Designing a nanobody against an anti-sigma factor antagonist

The target is an anti-sigma factor antagonist from Bacteroidota, or possibly one domain of it: MAFEQHISELSGFPCFSWSGNLLEKNQINETLLKAEHYAAEGKTKWMFNLTALQHLNSSGLNALIQLLTKARNAGGEAVLFGLNTRTREILTMTKLVSIFKVVDCAEDAVEFLNSN

The starting nanobody, numbered sequentially rather than by an antibody scheme, is: QVQLQESGGGLVQAGGSLRLSCAASGTIDDVLSMGWYRQAPGKERELVASIYPADLTFYADSVKGRFTISRDNAKNTVYLQMNSLKPEDTAVYYCAVQKLIVGPRAELLYYWGQGTQVTVSS

Here is the predicted structure of the unmutated complex.
């Protein structure tokens, strides 16, 4: 299944919705460019909707780390939601679950970003 | 397929400092993280510090504020600066590289150095 990205806003926060398989670093080039644009506009609190994301590997995880780092370097935050069991296992076994803010749904993500 | 060479261990007085180095070679293009583990006599090996891409770092609670992990990508070398050393830091310190293999079930593969002894005298 091909990787696809859809960009929207929820309650004023950019939301990057990913689907398919994130397996190569260049698949997120458009996300990175858009994130840089948002950061330049002072929008540094981002949502990542992974509900339709089926698989990611080391390259996909490195891509998420880059985006989290960009948000935090700009003084903001990134929140992930909609993780499947495999993706949550990956974040747990790599110890990244303690660093990425992971919530269950979009409403929880908005609540977190409004409070932080 | 990954070879790790640690250096920089030794004997130091409590309150002193040491800097550990770990040079990585071999097939390192798909490495997820590099880090340092330690094992004291009679204890299990424990994570001390790790570094991910974009210099995202983790530290064990027992070393936060005293130890700093860093990396030189041009030399494929990771460092552990250890300050304010205590006798309880005495252990063999191992460099580690982690690769994540994703298939039907995710798997972490570990590659280990030979270890370097750190002894902190009171």
């Amino acid at each position: 299944m091909a990787f696809e990205q859809h960009i929207s806003e929820l309650s004023g926060f950019p939301c990057f919705s990913w689907s398919g398989n994130l397996l190569e670093k260049n698949q997120i080039n458009e996300t990175l460019l858009k994130a840089e644009h948002y950061a330049a506009e002072g929008k540094t609190k981002w949502m990542f909707n992974l509900t339709a994301l089926q698989h990611l590997n080391s390259s996909g995880l490195n891509a998420l780390i880059q985006l989290l780092t960009k948000a935090r370097n700009a003084g903001g935050e990134a929140v992930l939601f909609g993780l499947n069991t495999r993706t949550r296992e990956i974040l747990t076994m790599t110890k990244l679950v303690s660093i990425f803010k992971v919530v269950d749904c979009a409403e929880d993500a908005v609540e977190f970003l409004n409070s932080n | 397929q990954v070879q790790l060479q640690e250096s920089g261990g030794g004997l130091v007085q409590a309150g002193g400092s040491l800097r550990l180095s770990c040079a990585a070679s071999g097939t390192i293009d798909d490495v997820l993280s590099m880090g340092w583990y330690r094992q004291a006599p009679g204890k299990e090996r424990e994570l001390v510090a790790s570094i991910y891409p974009a210099d995202l770092t983790f530290y064990a609670d027992s070393v936060k504020g005293r130890f700093t992990i860093s990396r030189d990508n041009a030399k494929n070398t990771v460092y552990l600066q250890m300050n304010s050393l205590k006798p309880e830091d005495t252990a063999v310190y191992y460099c580690a590289v982690q690769k994540l293999i994703v298939g039907p079930r995710a798997e972490l593969l570990y590659y280990w150095g030979q270890g370097t002894q750190v002894t902190v005298s009171s």

Every structure and binding outcome here is a computational prediction, not a measurement.

Trial 1. Problem: True or false: L100H, in CDR3, is predicted to strengthen binding over the parent, the best design so far. Solution: False; predicted binding gets weaker. Neither design settles into a reliable pose, so contacts cannot explain why the more polar histidine does worse. The starting design remains the parent.

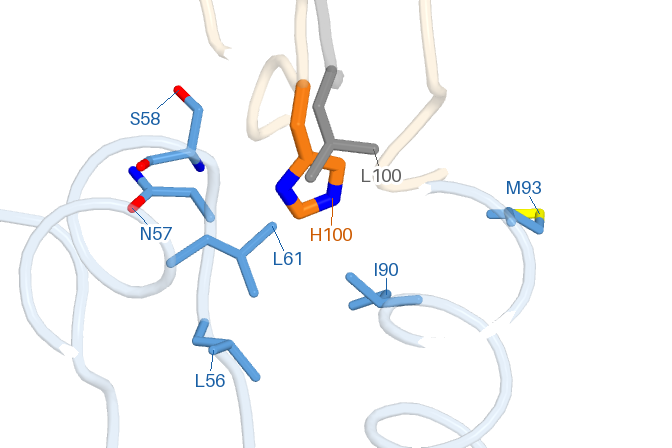
L100H near target Leu56, Ser58, Leu61 and Ile90, with the old side chain gray, the new one orange and target residues blue. Throughout, dashed lines are the polar contacts of just the one model drawn; only those that persist from model to model count as bonds in the text.

Trial 2. Problem: Does L100Q favour predicted binding or disfavour it? Solution: It probably disfavours it, and the swap is dropped. Again there is no trustworthy pose to inspect. With histidine and glutamine both trailing leucine, binder position 100 may prefer a nonpolar side chain.

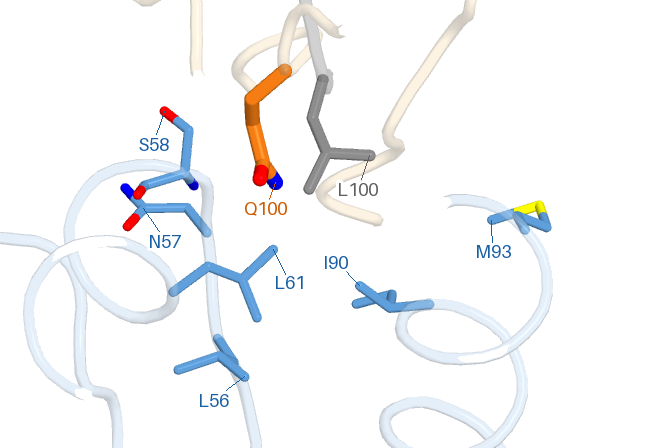
L100Q near target Leu56, Asn57, Ser58, Leu61 and Ile90.

Trial 3. Problem: Assume L108F is introduced in CDR3. Is binding predicted to drop? Solution: No, it is predicted to rise, and the swap is kept. A credible pose now emerges, with binder Phe108 resting on the target's helical Met93 and Thr94. The broad ring plausibly suits methionine's flexible, nonpolar side chain.

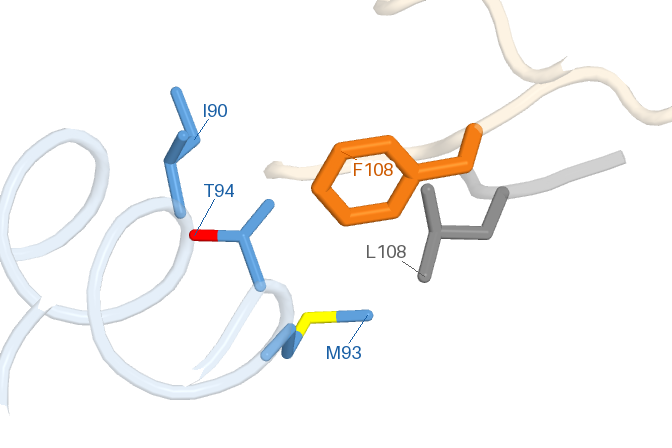
L108F with target Ile90, Met93 and Thr94.

Trial 4. Problem: Is the D55G variant, altered in CDR2, a stronger predicted binder than the parent? Solution: Yes, much stronger, and it becomes the parent. Neither aspartate nor glycine makes a lasting target contact here. Elsewhere, the backbone of binder Leu32 gains a hydrogen bond to target Asn62, while binder Ala54 leaves target Thr69. The benefit seems indirect: glycine may allow a better loop shape, or shedding the charge may help.

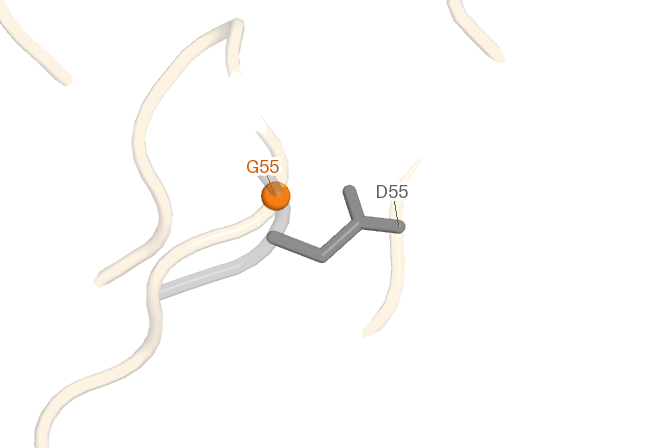
D55G, with no target residue near enough to be drawn.

Trial 5. Problem: Do V31F in CDR1 and A54Y in CDR2 together weaken the predicted interaction? Solution: No, it is essentially unaffected, and the parent stays. Binder position 31 keeps its backbone hydrogen bond to target Asn62. Where Ala54 meets only target Gln66, Tyr54 lies across Ile65, Gln66 and Thr69 and hydrogen-bonds to Lys25 and Gln66. However, binder Leu32 trades target Ser58 and Asn62 for Thr94, and binder Phe58 loses target Ile99. Gains and losses may cancel.

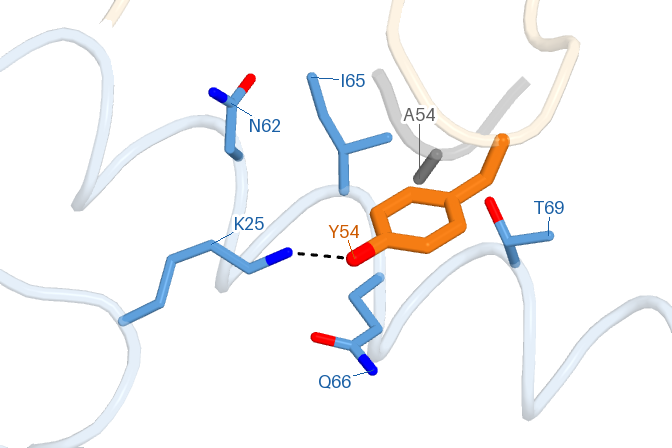
A54Y with target Lys25, Asn62, Ile65, Gln66 and Thr69.

Trial 6. Problem: Is the P104G variant, altered in CDR3, predicted to be a stronger binder? Solution: No, it is a far weaker one and is discarded. Binder Pro104 only grazes target Arg86, whereas glycine makes a backbone hydrogen bond to it. Binder Leu32 and Phe58 shift just as in trial 5, which cost nothing overall, so the contacts explain little. Proline's rigidity may be what holds CDR3 in shape.

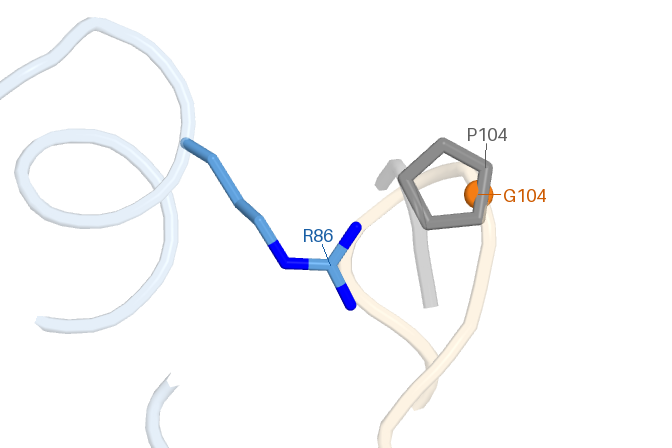
P104G beside target Arg86.

Trial 7. Problem: True or false: L56F, in CDR2, strengthens predicted binding. Solution: False; predicted binding gets weaker, and leucine stays. Binder Leu56 nestles against target Ile65, Ile99 and Phe100, but the new ring retains only Ile99. Binder Tyr52 also loses target Leu96. The patch is hydrophobic, yet the larger side chain seems to sit poorly on it with the loop as it stands.

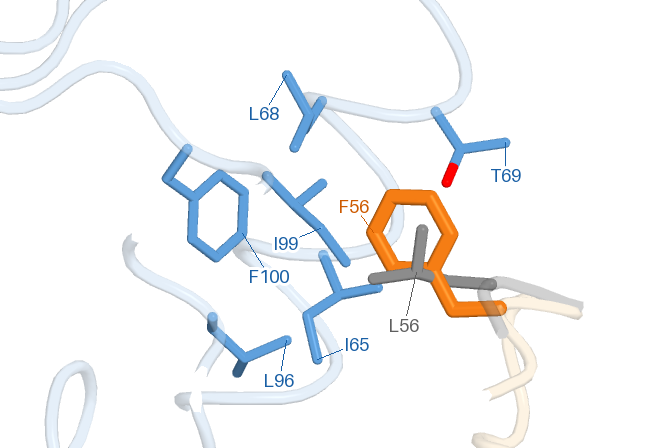
L56F with target Ile65, Leu68, Leu96, Ile99 and Phe100.

Trial 8. Problem: Does D30Y, in CDR1, favour predicted binding or disfavour it? Solution: It strongly disfavours it and is dropped. Binder Asp30 sits against target Ser58, bonds to it through the backbone, and hydrogen-bonds to both the side chain and backbone of Ser59. With tyrosine, no dependable pose remains. A short carboxylate suits serine hydroxyls and exposed backbone amides at the start of a helix, a role a bulky ring probably cannot fill.

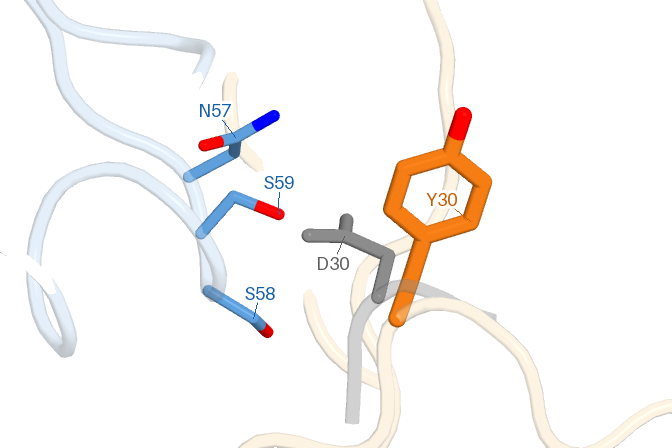
D30Y laid onto the parent's pose, with target Asn57, Ser58 and Ser59.

Trial 9. Problem: Assume L100R is introduced. Is binding predicted to drop? Solution: Yes, it is predicted to drop sharply, so the parent stays. Binder Leu100 tucks among target Leu56, Asn57, Ser58, Leu61 and Ile90, with a backbone hydrogen bond to Ser58. The arginine variant has no reliable pose. A long, charged side chain is probably costly to bury beside these leucines and isoleucine, which fits the results for histidine and glutamine.

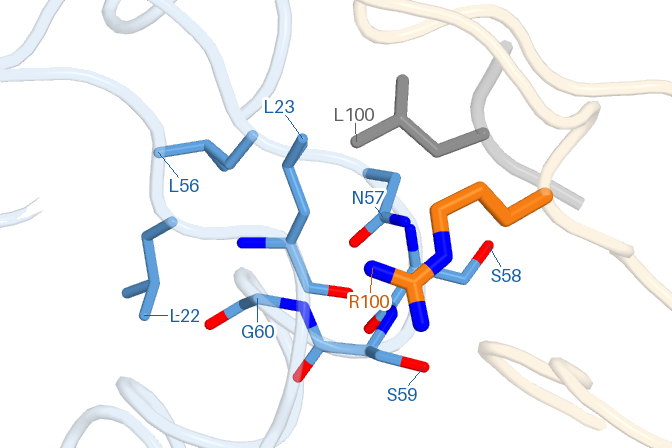
L100R laid onto the parent's pose, with target Leu23, Leu56, Asn57, Ser58 and Ser59.

Trial 10. Problem: Is the variant with A54Y and L100I a stronger predicted binder than the parent? Solution: Yes, stronger, and both swaps carry forward. Tyr54 extends alanine's contact with target Gln66 to Ile65 and Thr69. Ile100 gives up packing against target Leu56 and Ser58, keeps Asn57, Leu61 and Ile90, reaches Thr94, and adds a backbone-to-backbone hydrogen bond with Ser58. Binder Leu32 moves from target Ser58 and Asn62 to Thr94 and Leu96, while binder Tyr52 takes over target Ile99 from Phe58. Fuller nonpolar packing may account for the gain, but neither swap can be credited alone.

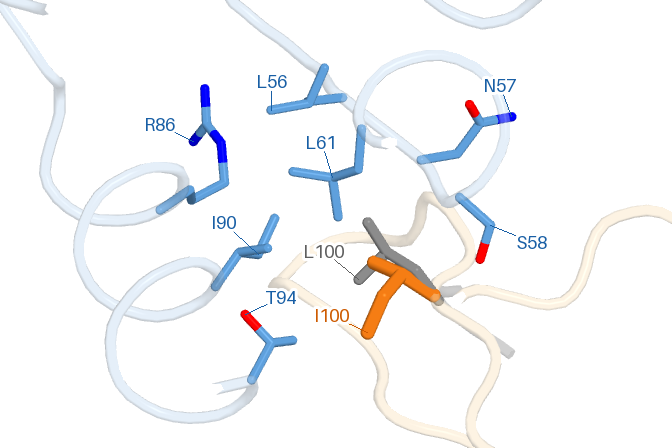
L100I with target Leu56, Asn57, Ser58, Leu61, Ile90 and Thr94.

Trial 11. Problem: Do D30Q and L32W, both in CDR1, weaken the predicted interaction? Solution: Yes, severely, and neither is kept. Binder Asp30 only brushes target Ser58 and Ser59 in this parent, and glutamine loses even that. Trp32 keeps leucine's contacts with target Leu61 and Thr94, exchanges Leu96 for Ile65, and hydrogen-bonds to Asn62. Despite some gains elsewhere, binder Pro53 loses target Asn62 and Ile65, and binder Phe58 loses target Lys95. Tryptophan may crowd the interface, though losing aspartate could matter too.

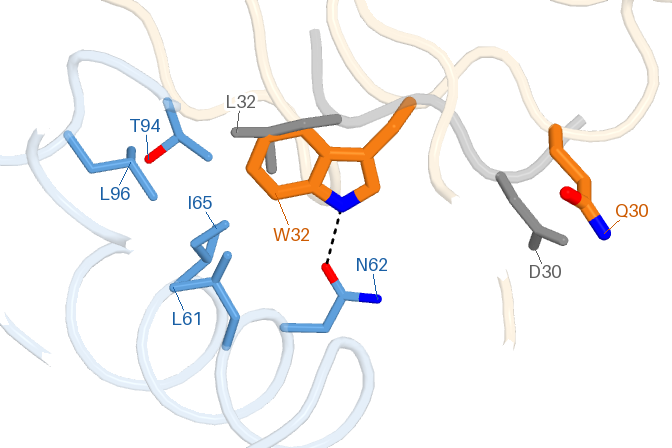
L32W and D30Q, with the old binder laid onto the new pose, near target Leu61, Asn62, Ile65, Thr94 and Leu96.

Trial 12. Problem: Is the Y54S variant predicted to be a stronger binder? Solution: No, it is a much weaker one, and tyrosine stays. Binder Tyr54 covers target Ile65, Gln66 and Thr69 along one helix, while the serine variant has no convincing pose. Serine keeps a hydroxyl but lacks the ring, suggesting that this parent relies on the ring's packing, even though earlier parents find a pose with alanine.

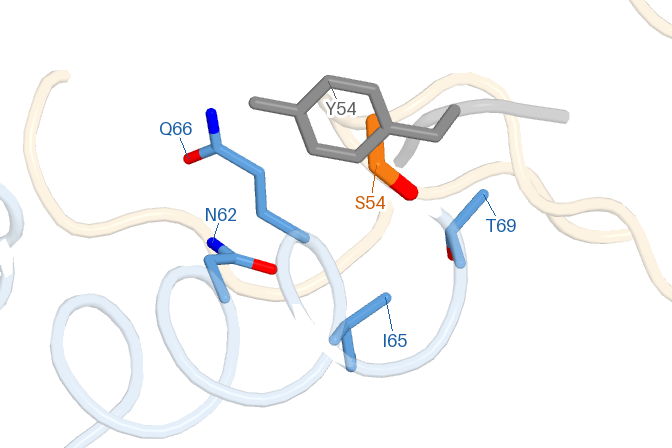
Y54S with target Asn62, Ile65, Gln66 and Thr69.

Trial 13. Problem: True or false: F58I, in CDR2, is predicted to strengthen binding. Solution: False; predicted binding gets weaker, and the swap is dropped. Like phenylalanine, binder Ile58 leans on target Lys95, and it also reaches Ile99. Binder Gln98 gains target Thr94, but binder Leu32 loses target Leu96 and Ile100 loses target Leu61. A flat ring may lie better along lysine's carbon chain and keep the hydrophobic centre seated.

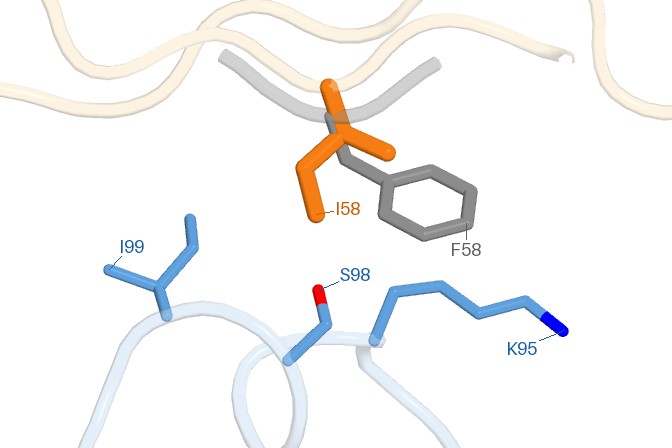
F58I with target Lys95, Ser98 and Ile99.

Trial 14. Problem: Does F108V favour predicted binding or disfavour it? Solution: Neither, it seems, so Phe108 stays. The ring contacts target Glu89, Ile90 and Met93, while valine keeps only Met93. Binder Gln98 picks up target Thr94, and Ile100 trades Thr94 for target Ser58. Although phenylalanine beats leucine in trial 3, a ring appears dispensable in this later parent, perhaps because other contacts now hold the pose.

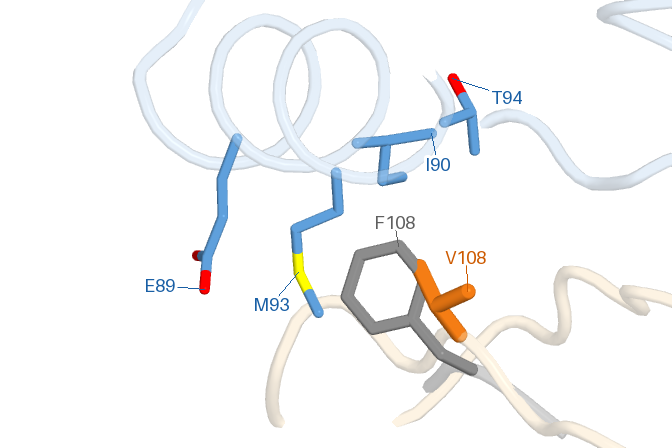
F108V with target Glu89, Ile90, Met93 and Thr94.

Trial 15. Problem: Assume I101A is introduced in CDR3. Is binding predicted to drop? Solution: No, it is predicted to stay level, and the parent is retained. Binder Ile101 just skims Asn57 in a target loop. Alanine makes no lasting contact, and neighbouring Val102 meets Asn57 instead. The side chain at position 101 seems to contribute little.

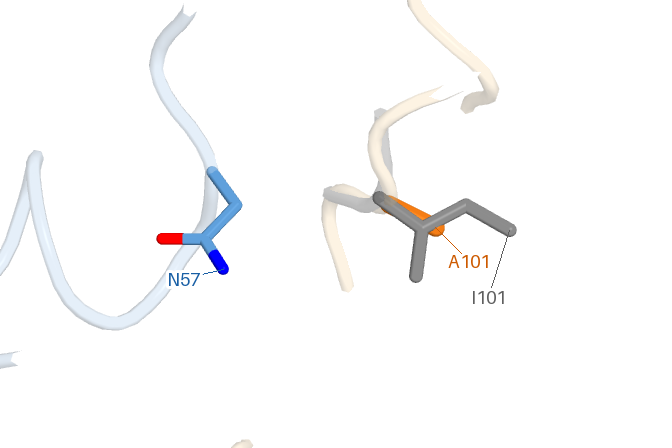
I101A beside target Asn57.

Trial 16. Problem: Is the variant with F58L in CDR2 and R105Q in CDR3 a stronger predicted binder than the parent? Solution: No, weaker, and both swaps are dropped. Binder Leu58 still touches target Lys95, but neutral Gln105 forfeits arginine's salt bridge to target Glu89. Binder Tyr54 gains a hydrogen bond to target Asn62 and Gln98 meets target Thr94, while Ile100 loses target Leu61, as it does with F58I. Either the missing ring or the missing charge could be responsible.

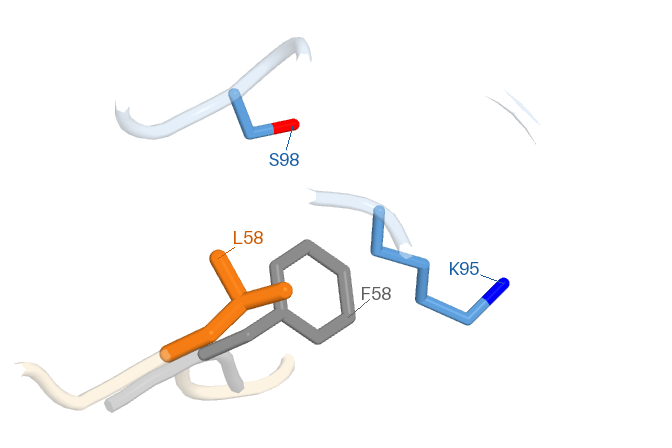
F58L with target Lys95 and Ser98.

Trial 17. Problem: Do Y54K and I100L together weaken the predicted interaction? Solution: Yes, greatly, so the parent stands. The variant has no reliable pose, leaving no counterpart to Tyr54's cover of the target's Ile65 helix or Ile100's fit against target Leu61 and Ile90. Leucine at 100 serves earlier parents, and Y54S alone is very damaging, so losing tyrosine is the likelier cause, though the pair does not isolate it.

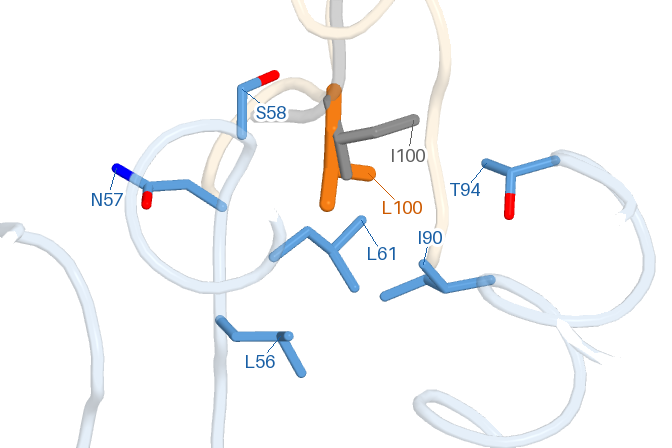
I100L with target Leu56, Asn57, Ser58, Leu61, Ile90 and Thr94.

Trial 18. Problem: Is the variant with M34E in CDR1 and P53S and L56F in CDR2 predicted to be a stronger binder? Solution: Yes, stronger, and all three carry forward. Binder position 34 has no persistent target contact either way. Ser53 replaces proline's packing on target Asn62 and Ile65 with a hydrogen bond to Asn62. Phe56 spans target Ile65, Leu68 and Ile99, where leucine reaches only Ile65 in this parent. L56F alone hurts in trial 7, so its value seems to depend on its neighbours. Removing proline may let the ring settle, but the individual effects are unresolved.

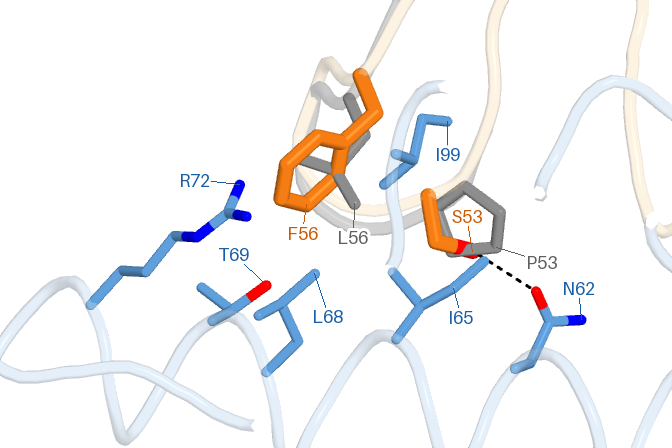
L56F and P53S with target Asn62, Ile65, Leu68, Thr69 and Ile99.

Trial 19. Problem: True or false: D30R and F56Y together strengthen predicted binding. Solution: False; predicted binding gets far weaker, and both are dropped. In the parent, binder Asp30 hydrogen-bonds to target Ser58 and Ser59, and Phe56 lies on target Ile65, Leu68 and Ile99. The variant has no trustworthy pose. Arginine reverses the charge at the serines, and tyrosine brings a hydroxyl to a greasy patch; either could be to blame.

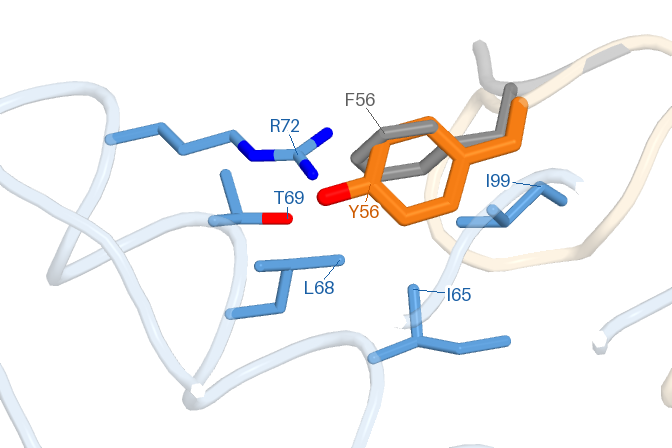
F56Y laid onto the parent's pose, with target Ile65, Leu68, Thr69, Arg72 and Ile99.

The best design overall comes from trial 18 and carries M34E, P53S, A54Y, D55G, L56F, L100I and L108F. It has a confident modelled interface and is predicted to bind far better than the start. Its sequence is: QVQLQESGGGLVQAGGSLRLSCAASGTIDDVLSEGWYRQAPGKERELVASIYSYGFTFYADSVKGRFTISRDNAKNTVYLQMNSLKPEDTAVYYCAVQKIIVGPRAEFLYYWGQGTQVTVSS

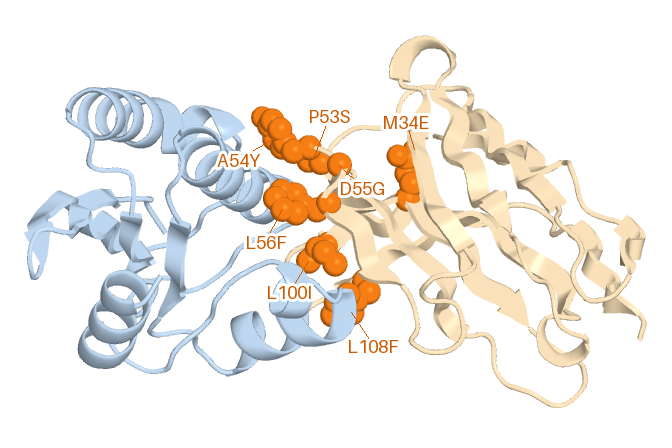
The whole final complex, with the target pale blue, the binder pale orange and side chains that differ from the start as orange spheres.

For this target, the predictions favour a hydrophobic centre with polar contacts around it. Binder position 100 wants an aliphatic side chain, isoleucine or leucine, against target Leu61 and Ile90, with its backbone bonding to Ser58. Binder Leu32 and Tyr52 cover target Leu61, Thr94, Leu96 and Ile99 between them. CDR2 does best with tyrosine at 54 along target Ile65, Gln66 and Thr69, and phenylalanine at 58 on target Lys95. Phenylalanine at 56 suits target Ile65, Leu68 and Ile99 in the final loop, though not in an earlier one. At binder position 108, phenylalanine or valine serves against target Met93.

The favoured polar contacts join binder Asp30 to target Ser58 and Ser59, and binder Ser53 and the Val31 backbone to target Asn62. Gly55 and Pro104 are worth keeping, probably for loop shape, while position 101 tolerates trimming. The predictions argue against polar or charged residues at 100, replacing Asp30, and giving up the rings at 54 or 58. Tryptophan at 32, tyrosine at 56 and glutamine at 105 are also suspect, though each is tested only alongside another swap.